# Reshaping an antibody against an archaeal glycogen-binding domain protein

The surface this antibody covered was a patch of loops and short stretches of strand, with exposed aromatic rings, several acidic side chains and a turn built from alanine and glycine. It belonged to the AMP-activated protein kinase glycogen-binding domain-containing protein of a Thermoplasmatota archaeon.

Target sequence: MGRKGYKMKEDTVVFILEDHLDADEVFVVGNFMGWESGEKDWRMELVDGHWELEVEKDRLSGGFDEFTFVVDGEWLDADKDAENVNYCAGHGYRYVIE

Starting antibody Fv: VH: EVQLVESGGGLVQPGGSLRLSCAASGFTFRSYIDHWVRQAPGKGLEWVASIYVNYGDTYYADSVKGRFTISADTSKNTAYLQMNSLRAEDTAVYYCARDSGINMEYWGQGTLVTVSS VL: DIQMTQSPSSLSASVGDRVTITCRASQRVDRNDEVAWYQQKPGKAPKLLIYSDSNLLSGVPSRFSGSRSGTDFTLTISSLQPEDFATYYCQQYDYGPQLTFGQGTKVEIK

Nothing here was measured: all structures and binding effects were computational predictions. Antibody residues are labelled heavy or light and numbered sequentially along each chain. Each variant was built on the best design so far, the incumbent.

## Variant 1

Given heavy D57N, light E34I and light L99F, predicted binding dropped sharply. In the starting design, heavy Asp57 hydrogen-bonded to target Tyr93, and light Leu99 lay against target Ala89 and Gly90. Light Glu34 formed a salt bridge with target Arg94 and a hydrogen bond with target Trp35, neither of which an isoleucine side chain can make. That loss may have mattered, but the variant could not be placed reliably, and no single swap could be blamed.

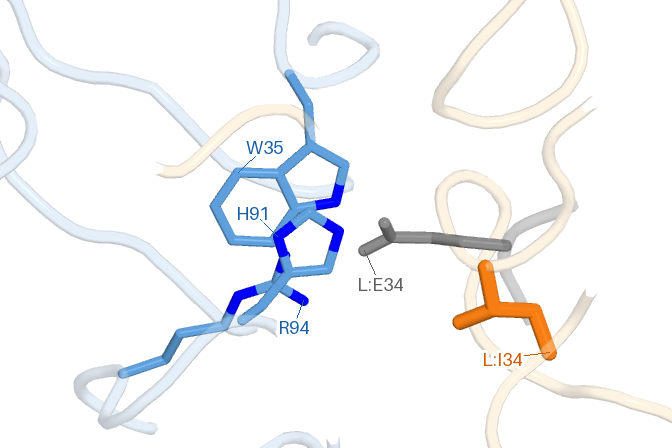
Light E34I laid onto the earlier pose, with the old side chain gray, the new one orange, and target Trp35, His91 and Arg94 blue. Only one of the repeated predictions is pictured each time, with dashes for its possible hydrogen bonds; the description keeps to bonds found in a majority of the models.

## Variant 2

Under heavy F29I, heavy G101N and light E34S, modelled binding was worse. Heavy Phe29 had rested on target Gly73 and Glu74, whereas isoleucine only grazed Glu74. Heavy Asn101 gained packing against target Trp75, but light Ser34 kept none of glutamate's contacts with target Trp35 and Arg94, plausibly because serine is short and uncharged. The starting design remained the incumbent.

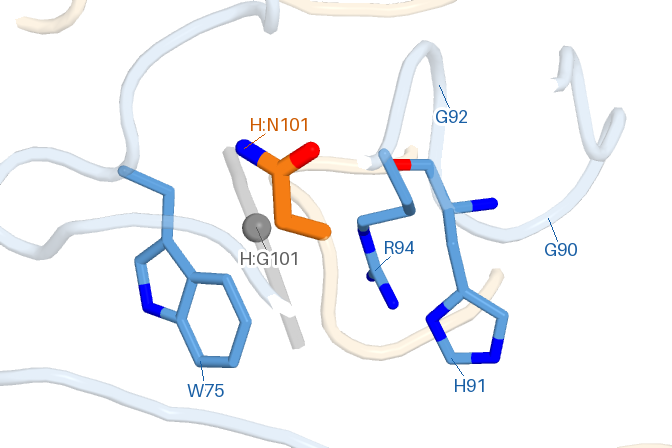
Heavy G101N with target Trp75, Gly90, His91, Gly92 and Arg94.

## Variant 3

The variant with heavy Y52D, heavy Y59F and light P97N showed improved predicted binding, and all three swaps were carried forward. Heavy Tyr52 had packed against target Asp77, Gly92 and Tyr93; aspartate instead put a negative charge near that of Asp77. Heavy Phe59 still lay on target Tyr87 but, lacking a hydroxyl, lost the hydrogen bond to target Tyr93. Light residue 97 only brushed target Ala89 in either form. These contacts did not explain the gain.

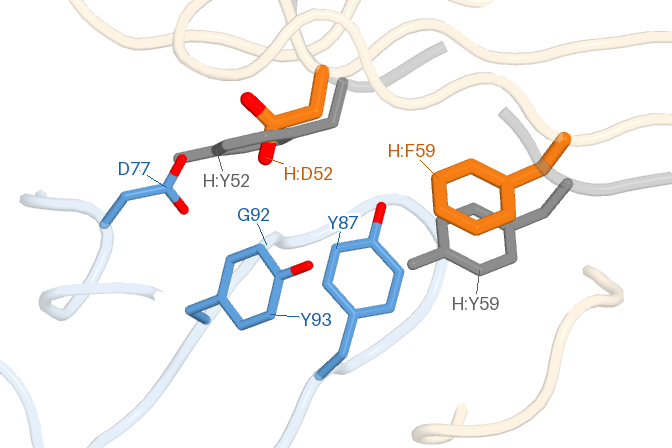
Heavy Y52D and Y59F with target Asp77, Tyr87, Gly92 and Tyr93.

## Variant 4

With heavy I33V, light Y51N and light Y95R, the computed interaction lost much of its strength against the incumbent. Heavy Ile33 had sat against target Gly90 and His91, and light Tyr95 against target Cys88, while the framework residue light Tyr51 skimmed target Trp35, Glu36 and Ser37. Shortening one hydrophobic side chain and replacing two rings with polar groups may have removed too much packing, though no dependable pose emerged to confirm it.

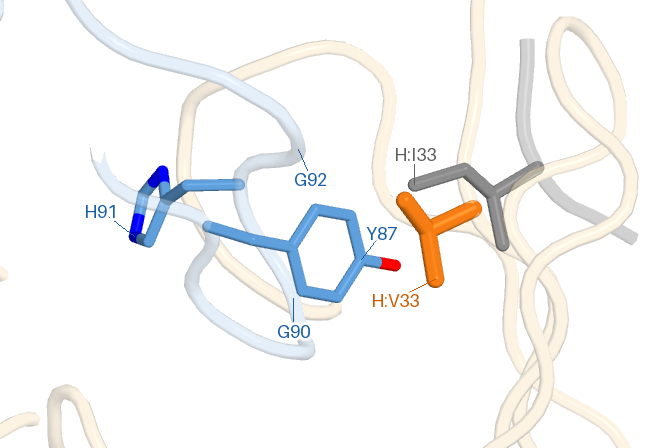
Heavy I33V with target Tyr87, Gly90, His91 and Gly92.

## Variant 5

Light Y95P alone greatly weakened predicted binding. The swap removed the ring that touched target Cys88, and the antibody's placement became uncertain. Proline also restricts the backbone and has no amide hydrogen, so the cause could have been either lost packing or a distorted third light-chain loop.

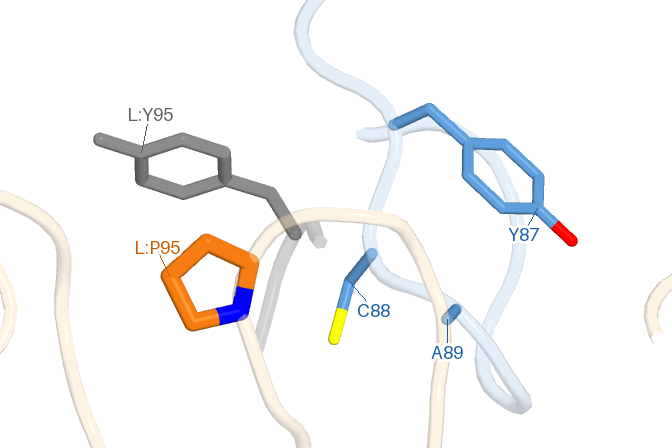
Light Y95P laid onto the earlier pose, with target Tyr87, Cys88 and Ala89.

## Variant 6

Given light S52R, modelled binding fell steeply. The small serine had fitted against target Trp35, and with arginine no trustworthy arrangement of the complex was found. Arginine can stack well on tryptophan when it has room, so the result suggested that this spot could not accommodate its length or its charge.

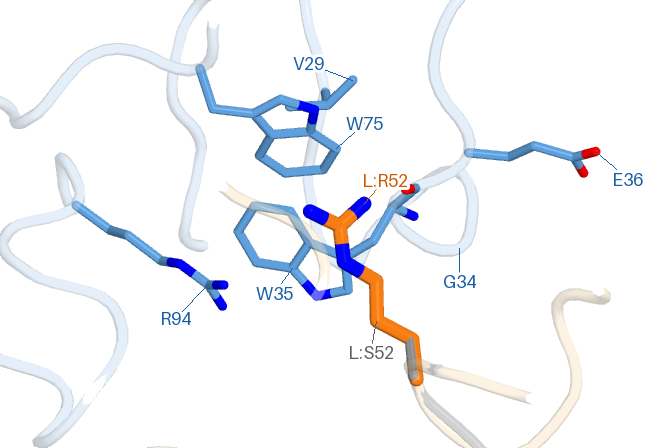
Light S52R laid onto the earlier pose, with target residues including Gly34, Trp35, Glu36, Trp75 and Arg94.

## Variant 7

Under light Y93S, predicted binding was better, and this variant became the incumbent. The tyrosine had leaned on target His91, whereas serine hydrogen-bonded to the backbone of target Ala89. Light Tyr95 also lost its contact with target Cys88. Small residues such as target Ala89 and Gly90 leave their main chain accessible, so a short polar partner probably suited this turn better than a bulky ring.

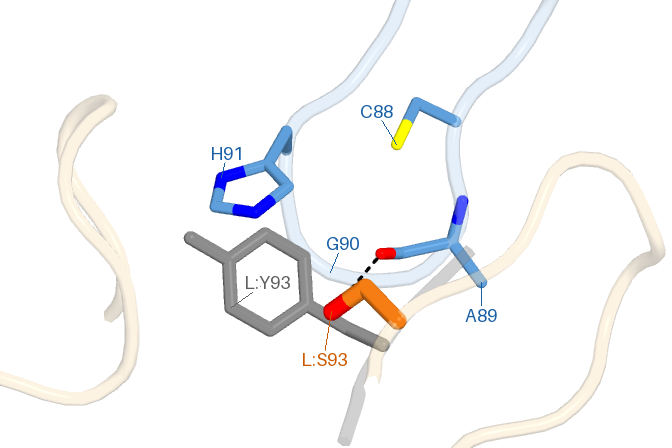
Light Y93S with target Cys88, Ala89, Gly90 and His91.

## Variant 8

The heavy D52Y variant showed reduced binding in the prediction. Restoring tyrosine removed the like-charge pairing with target Asp77 and added packing against target Tyr87, Gly92 and Tyr93, while heavy Ser31 gained a hydrogen bond to target Asp77. These apparently helpful contacts did not account for the result. The single swap did show that aspartate was preferred to tyrosine here, and heavy Asp52 stayed.

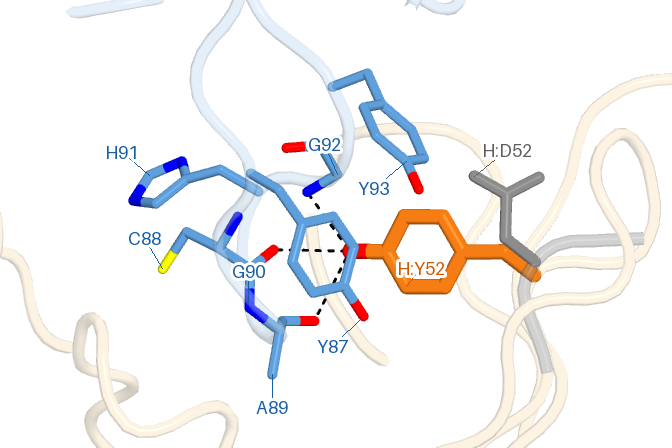
Heavy D52Y with the target stretch from Tyr87 to Tyr93.

## Variant 9

The modelled interaction of the heavy F59Y variant kept about the strength of the incumbent. Both rings lay on target Tyr87, and the restored hydroxyl regained its hydrogen bond to target Tyr93. An interfacial hydrogen bond replaces bonds to water, which may be why this one brought no clear benefit. Heavy Phe59 was retained.

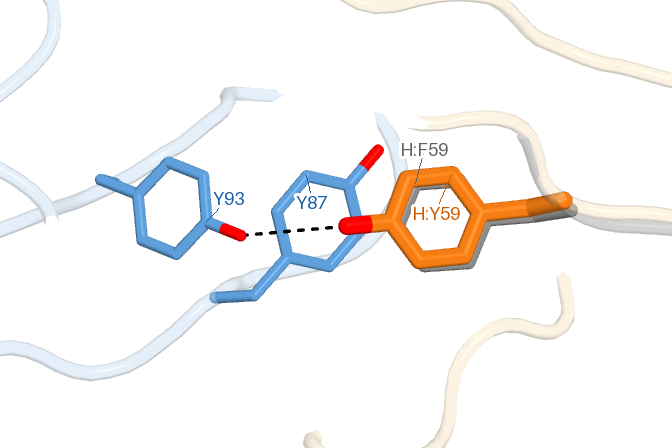
Heavy F59Y with target Tyr87 and Tyr93.

## Variant 10

Light R31T, D53N and L99I together strengthened predicted binding, making a new incumbent. Light Thr31 gave up arginine's contact with target Phe64, and light residue 53 had no lasting contact before or after. Light Ile99 touched target Ala89, where leucine had also reached Gly90.

The new contacts arose elsewhere. Heavy Asp99 met target Gly90, light Asn32 hydrogen-bonded to target Asn31, and light Tyr51 settled against target Trp75. The swaps may have helped other residues seat themselves, but none could be credited individually.

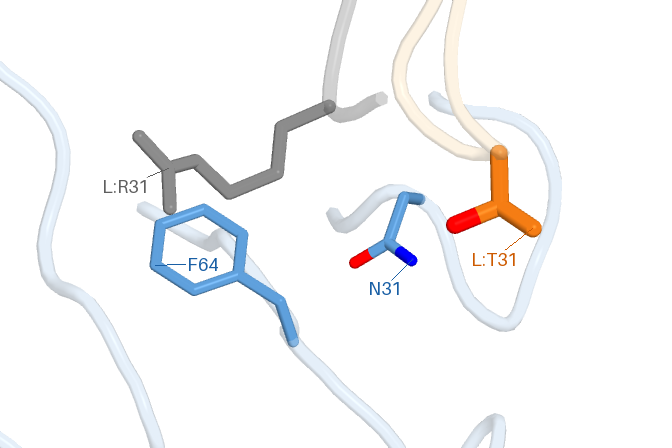
Light R31T with target Asn31 and Phe64, the old binder laid onto the new pose.

## Variant 11

Given heavy H35P, heavy Y55F and light Y51R, computed binding dropped sharply, leaving no reliable pose. Heavy Tyr55 had packed against target Asp77, Lys80 and Tyr93 and hydrogen-bonded to the backbone of Ala78 and Lys80; phenylalanine lacks the hydroxyl for such bonds. Light Tyr51 had bonded to the backbone of target Trp35 and touched Trp75. Heavy His35 scarcely reached target Gly90, but proline there could have disturbed the antibody's fold. Any of the three might have been responsible.

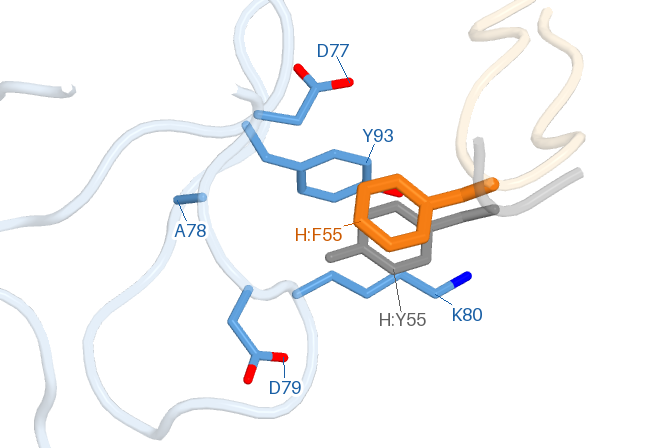
Heavy Y55F with target Asp77, Ala78, Asp79, Lys80 and Tyr93.

## Variant 12

Under heavy S31L, light S93I and light G96L, predicted binding was far worse. Heavy Leu31 kept its backbone bond to target Glu74 and added packing on Glu74 and Leu76. Light Leu96 found no stable partner, where glycine had grazed target Tyr87 and Ala89. Light Ile93 exchanged serine's hydrogen bonds with target Ala89 for packing on Cys88, Ala89 and His91, and heavy Asn103 lost its backbone bond to target Gly90. Extra hydrophobic contact seemed a poor substitute for hydrogen bonding at the turn.

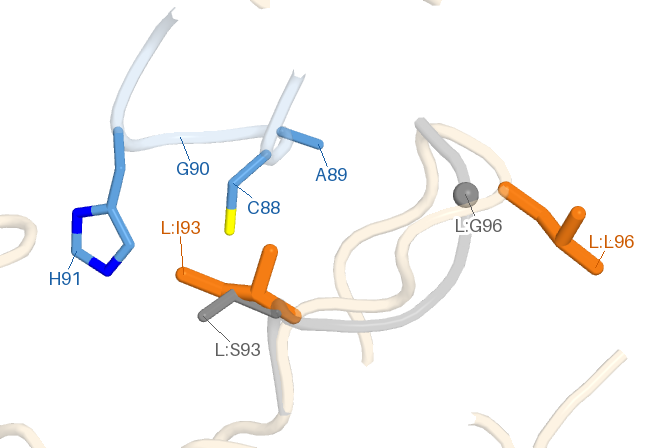
Light S93I and G96L with target Cys88, Ala89, Gly90 and His91.

## Variant 13

The variant with heavy F59M, G101A and N103H showed greatly reduced binding in the model. Heavy Met59 kept contact with target Tyr87 and added Ala89. Heavy Ala101 touched target Trp75 but lost glycine's backbone bond to His91, which heavy Ile102 took over. Heavy His103 only brushed target His91, whereas asparagine had packed and paired backbones with Gly90. Larger side chains may have shifted the third heavy-chain loop on the turn, although methionine could also have contributed.

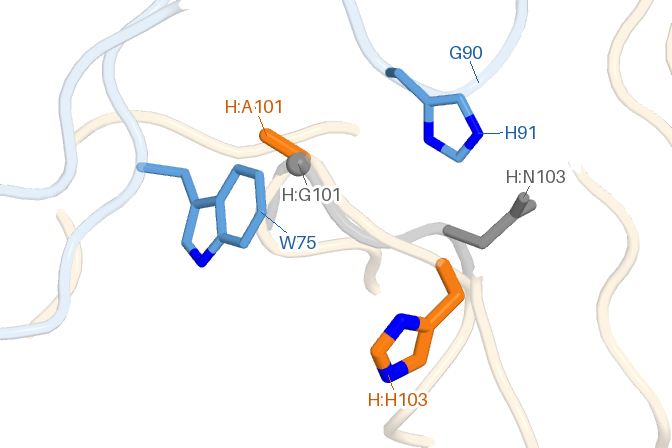
Heavy G101A and N103H with target Trp75, Gly90 and His91.

## Variant 14

With heavy D52Y, light S93P and light I99L, the predicted interaction lost a great deal of strength against the incumbent. Heavy Tyr52, already disfavored alone, lay on target Gly92 and Tyr93, and light Leu99 regained target Gly90. Light Pro93 touched target Cys88 and His91 but, having neither hydroxyl nor amide hydrogen, could donate no hydrogen bond to Ala89. Heavy Asn103 again lost its backbone bond to target Gly90, so poorer pairing with the turn probably added to the cost.

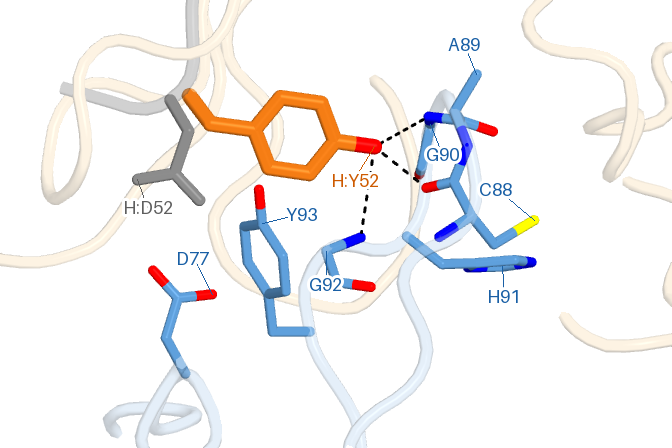
Heavy D52Y with target Asp77 and the stretch from Cys88 to Tyr93.

## Variant 15

Light N32L severely weakened modelled binding. Asparagine had both touched and hydrogen-bonded to target Asn31. Leucine lay against target Glu66 instead, and heavy Asn103 lost its packing on target Gly90. Because the two side chains have similar shapes, the loss pointed to polarity: an amide paired with an amide had given way to a hydrocarbon beside an acid.

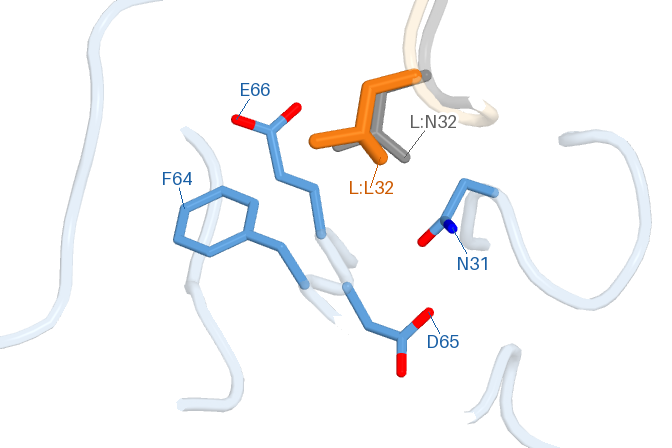
Light N32L with target Asn31, Phe64, Asp65 and Glu66.

## Variant 16

Given heavy I33P, predicted binding fell a long way. Isoleucine had packed against the rings of target Tyr87 and His91, while proline made no persistent contact. Backbone bonds also vanished between heavy Arg30 and Ser31 and target Glu74, and between heavy Gly101 and target His91. Proline probably reshaped the first heavy-chain loop, and new packing elsewhere on target Gly90 and His91 did not compensate.

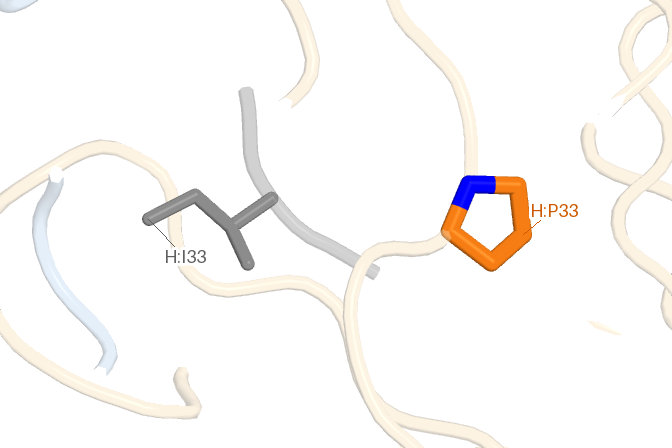
Heavy I33P, the old binder laid onto the new pose, with no target residue near enough to draw.

## Variant 17

Under heavy F29S, computed binding was worse. In this background both side chains only grazed target Glu74, so direct contact offered no explanation. Farther away, heavy Gly101 and Asn103 lost their backbone bonds to target His91 and Gly90. Phenylalanine here commonly supports an antibody's first heavy-chain loop, so the effect may have been indirect.

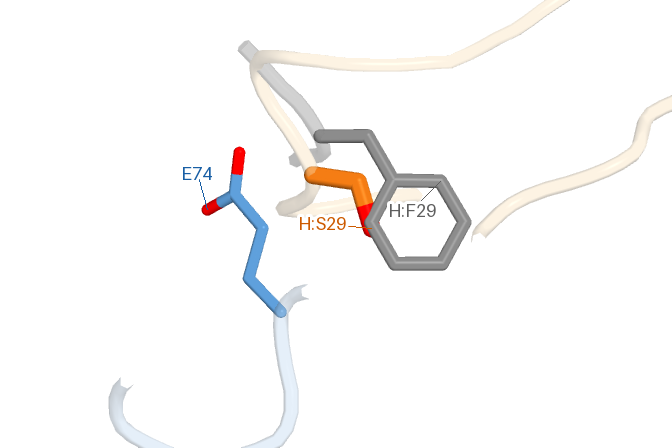
Heavy F29S with target Glu74.

## Variant 18

The variant with heavy I33T, heavy N54Y and light S93Q showed much reduced predicted binding and could not be positioned with confidence. Threonine introduced polarity where heavy Ile33 had met target Tyr87 and His91. Tyrosine added bulk where heavy Asn54 had hardly touched target Asp77. Glutamine was perhaps too long to reproduce the bonds from light Ser93 to target Ala89. The three effects could not be separated.

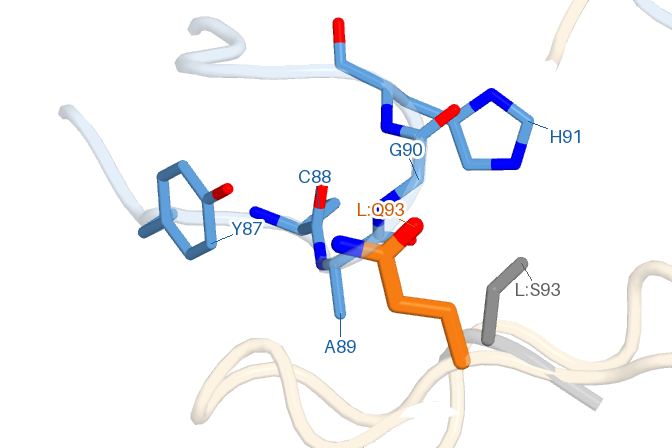
Light S93Q laid onto the earlier pose, with the target stretch from Tyr87 to His91.

## The resulting design

The best design was variant 10, which carried heavy Y52D and Y59F with light R31T, D53N, Y93S, P97N and L99I. It was predicted to bind far better than the starting antibody, and its interface was modelled with confidence.

Final sequence: VH: EVQLVESGGGLVQPGGSLRLSCAASGFTFRSYIDHWVRQAPGKGLEWVASIDVNYGDTFYADSVKGRFTISADTSKNTAYLQMNSLRAEDTAVYYCARDSGINMEYWGQGTLVTVSS VL: DIQMTQSPSSLSASVGDRVTITCRASQRVDTNDEVAWYQQKPGKAPKLLIYSNSNLLSGVPSRFSGSRSGTDFTLTISSLQPEDFATYYCQQSDYGNQITFGQGTKVEIK

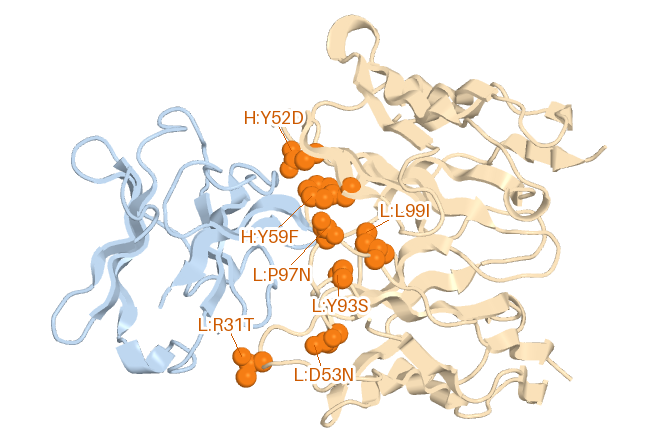
The whole final complex, with the target pale blue, the binder pale orange and the side chains that differ from the start as orange spheres.

## What this target wants from a binder

The predictions favored hydrogen bonding to the target's turn at Ala89, Gly90 and His91, supplied by a small polar serine at light 93 and by the backbones of heavy Gly101 and Asn103. Beside these, they favored the hydrophobic heavy Ile33 against target Tyr87 and His91. At heavy 59, phenylalanine and tyrosine served about equally well against target Tyr87.

Around target Trp35, the preferred design kept a small light Ser52, an aromatic light Tyr51 and an acidic light Glu34 that also reached target Arg94. The amide of light Asn32 partnered target Asn31, while the phenol of heavy Tyr55 and the acid of heavy Asp57 engaged target Lys80 and Tyr93. Of these, only light 32 and 52 were tested alone, so the case for the others was less certain.

The predictions disfavored proline at heavy 33 or light 95, arginine at light 52, leucine at light 32, serine in place of heavy Phe29, and every variant with a larger residue at light 93. They also preferred aspartate to tyrosine at heavy 52 despite a nearby target acid, so additional contacts alone were a poor guide to predicted binding.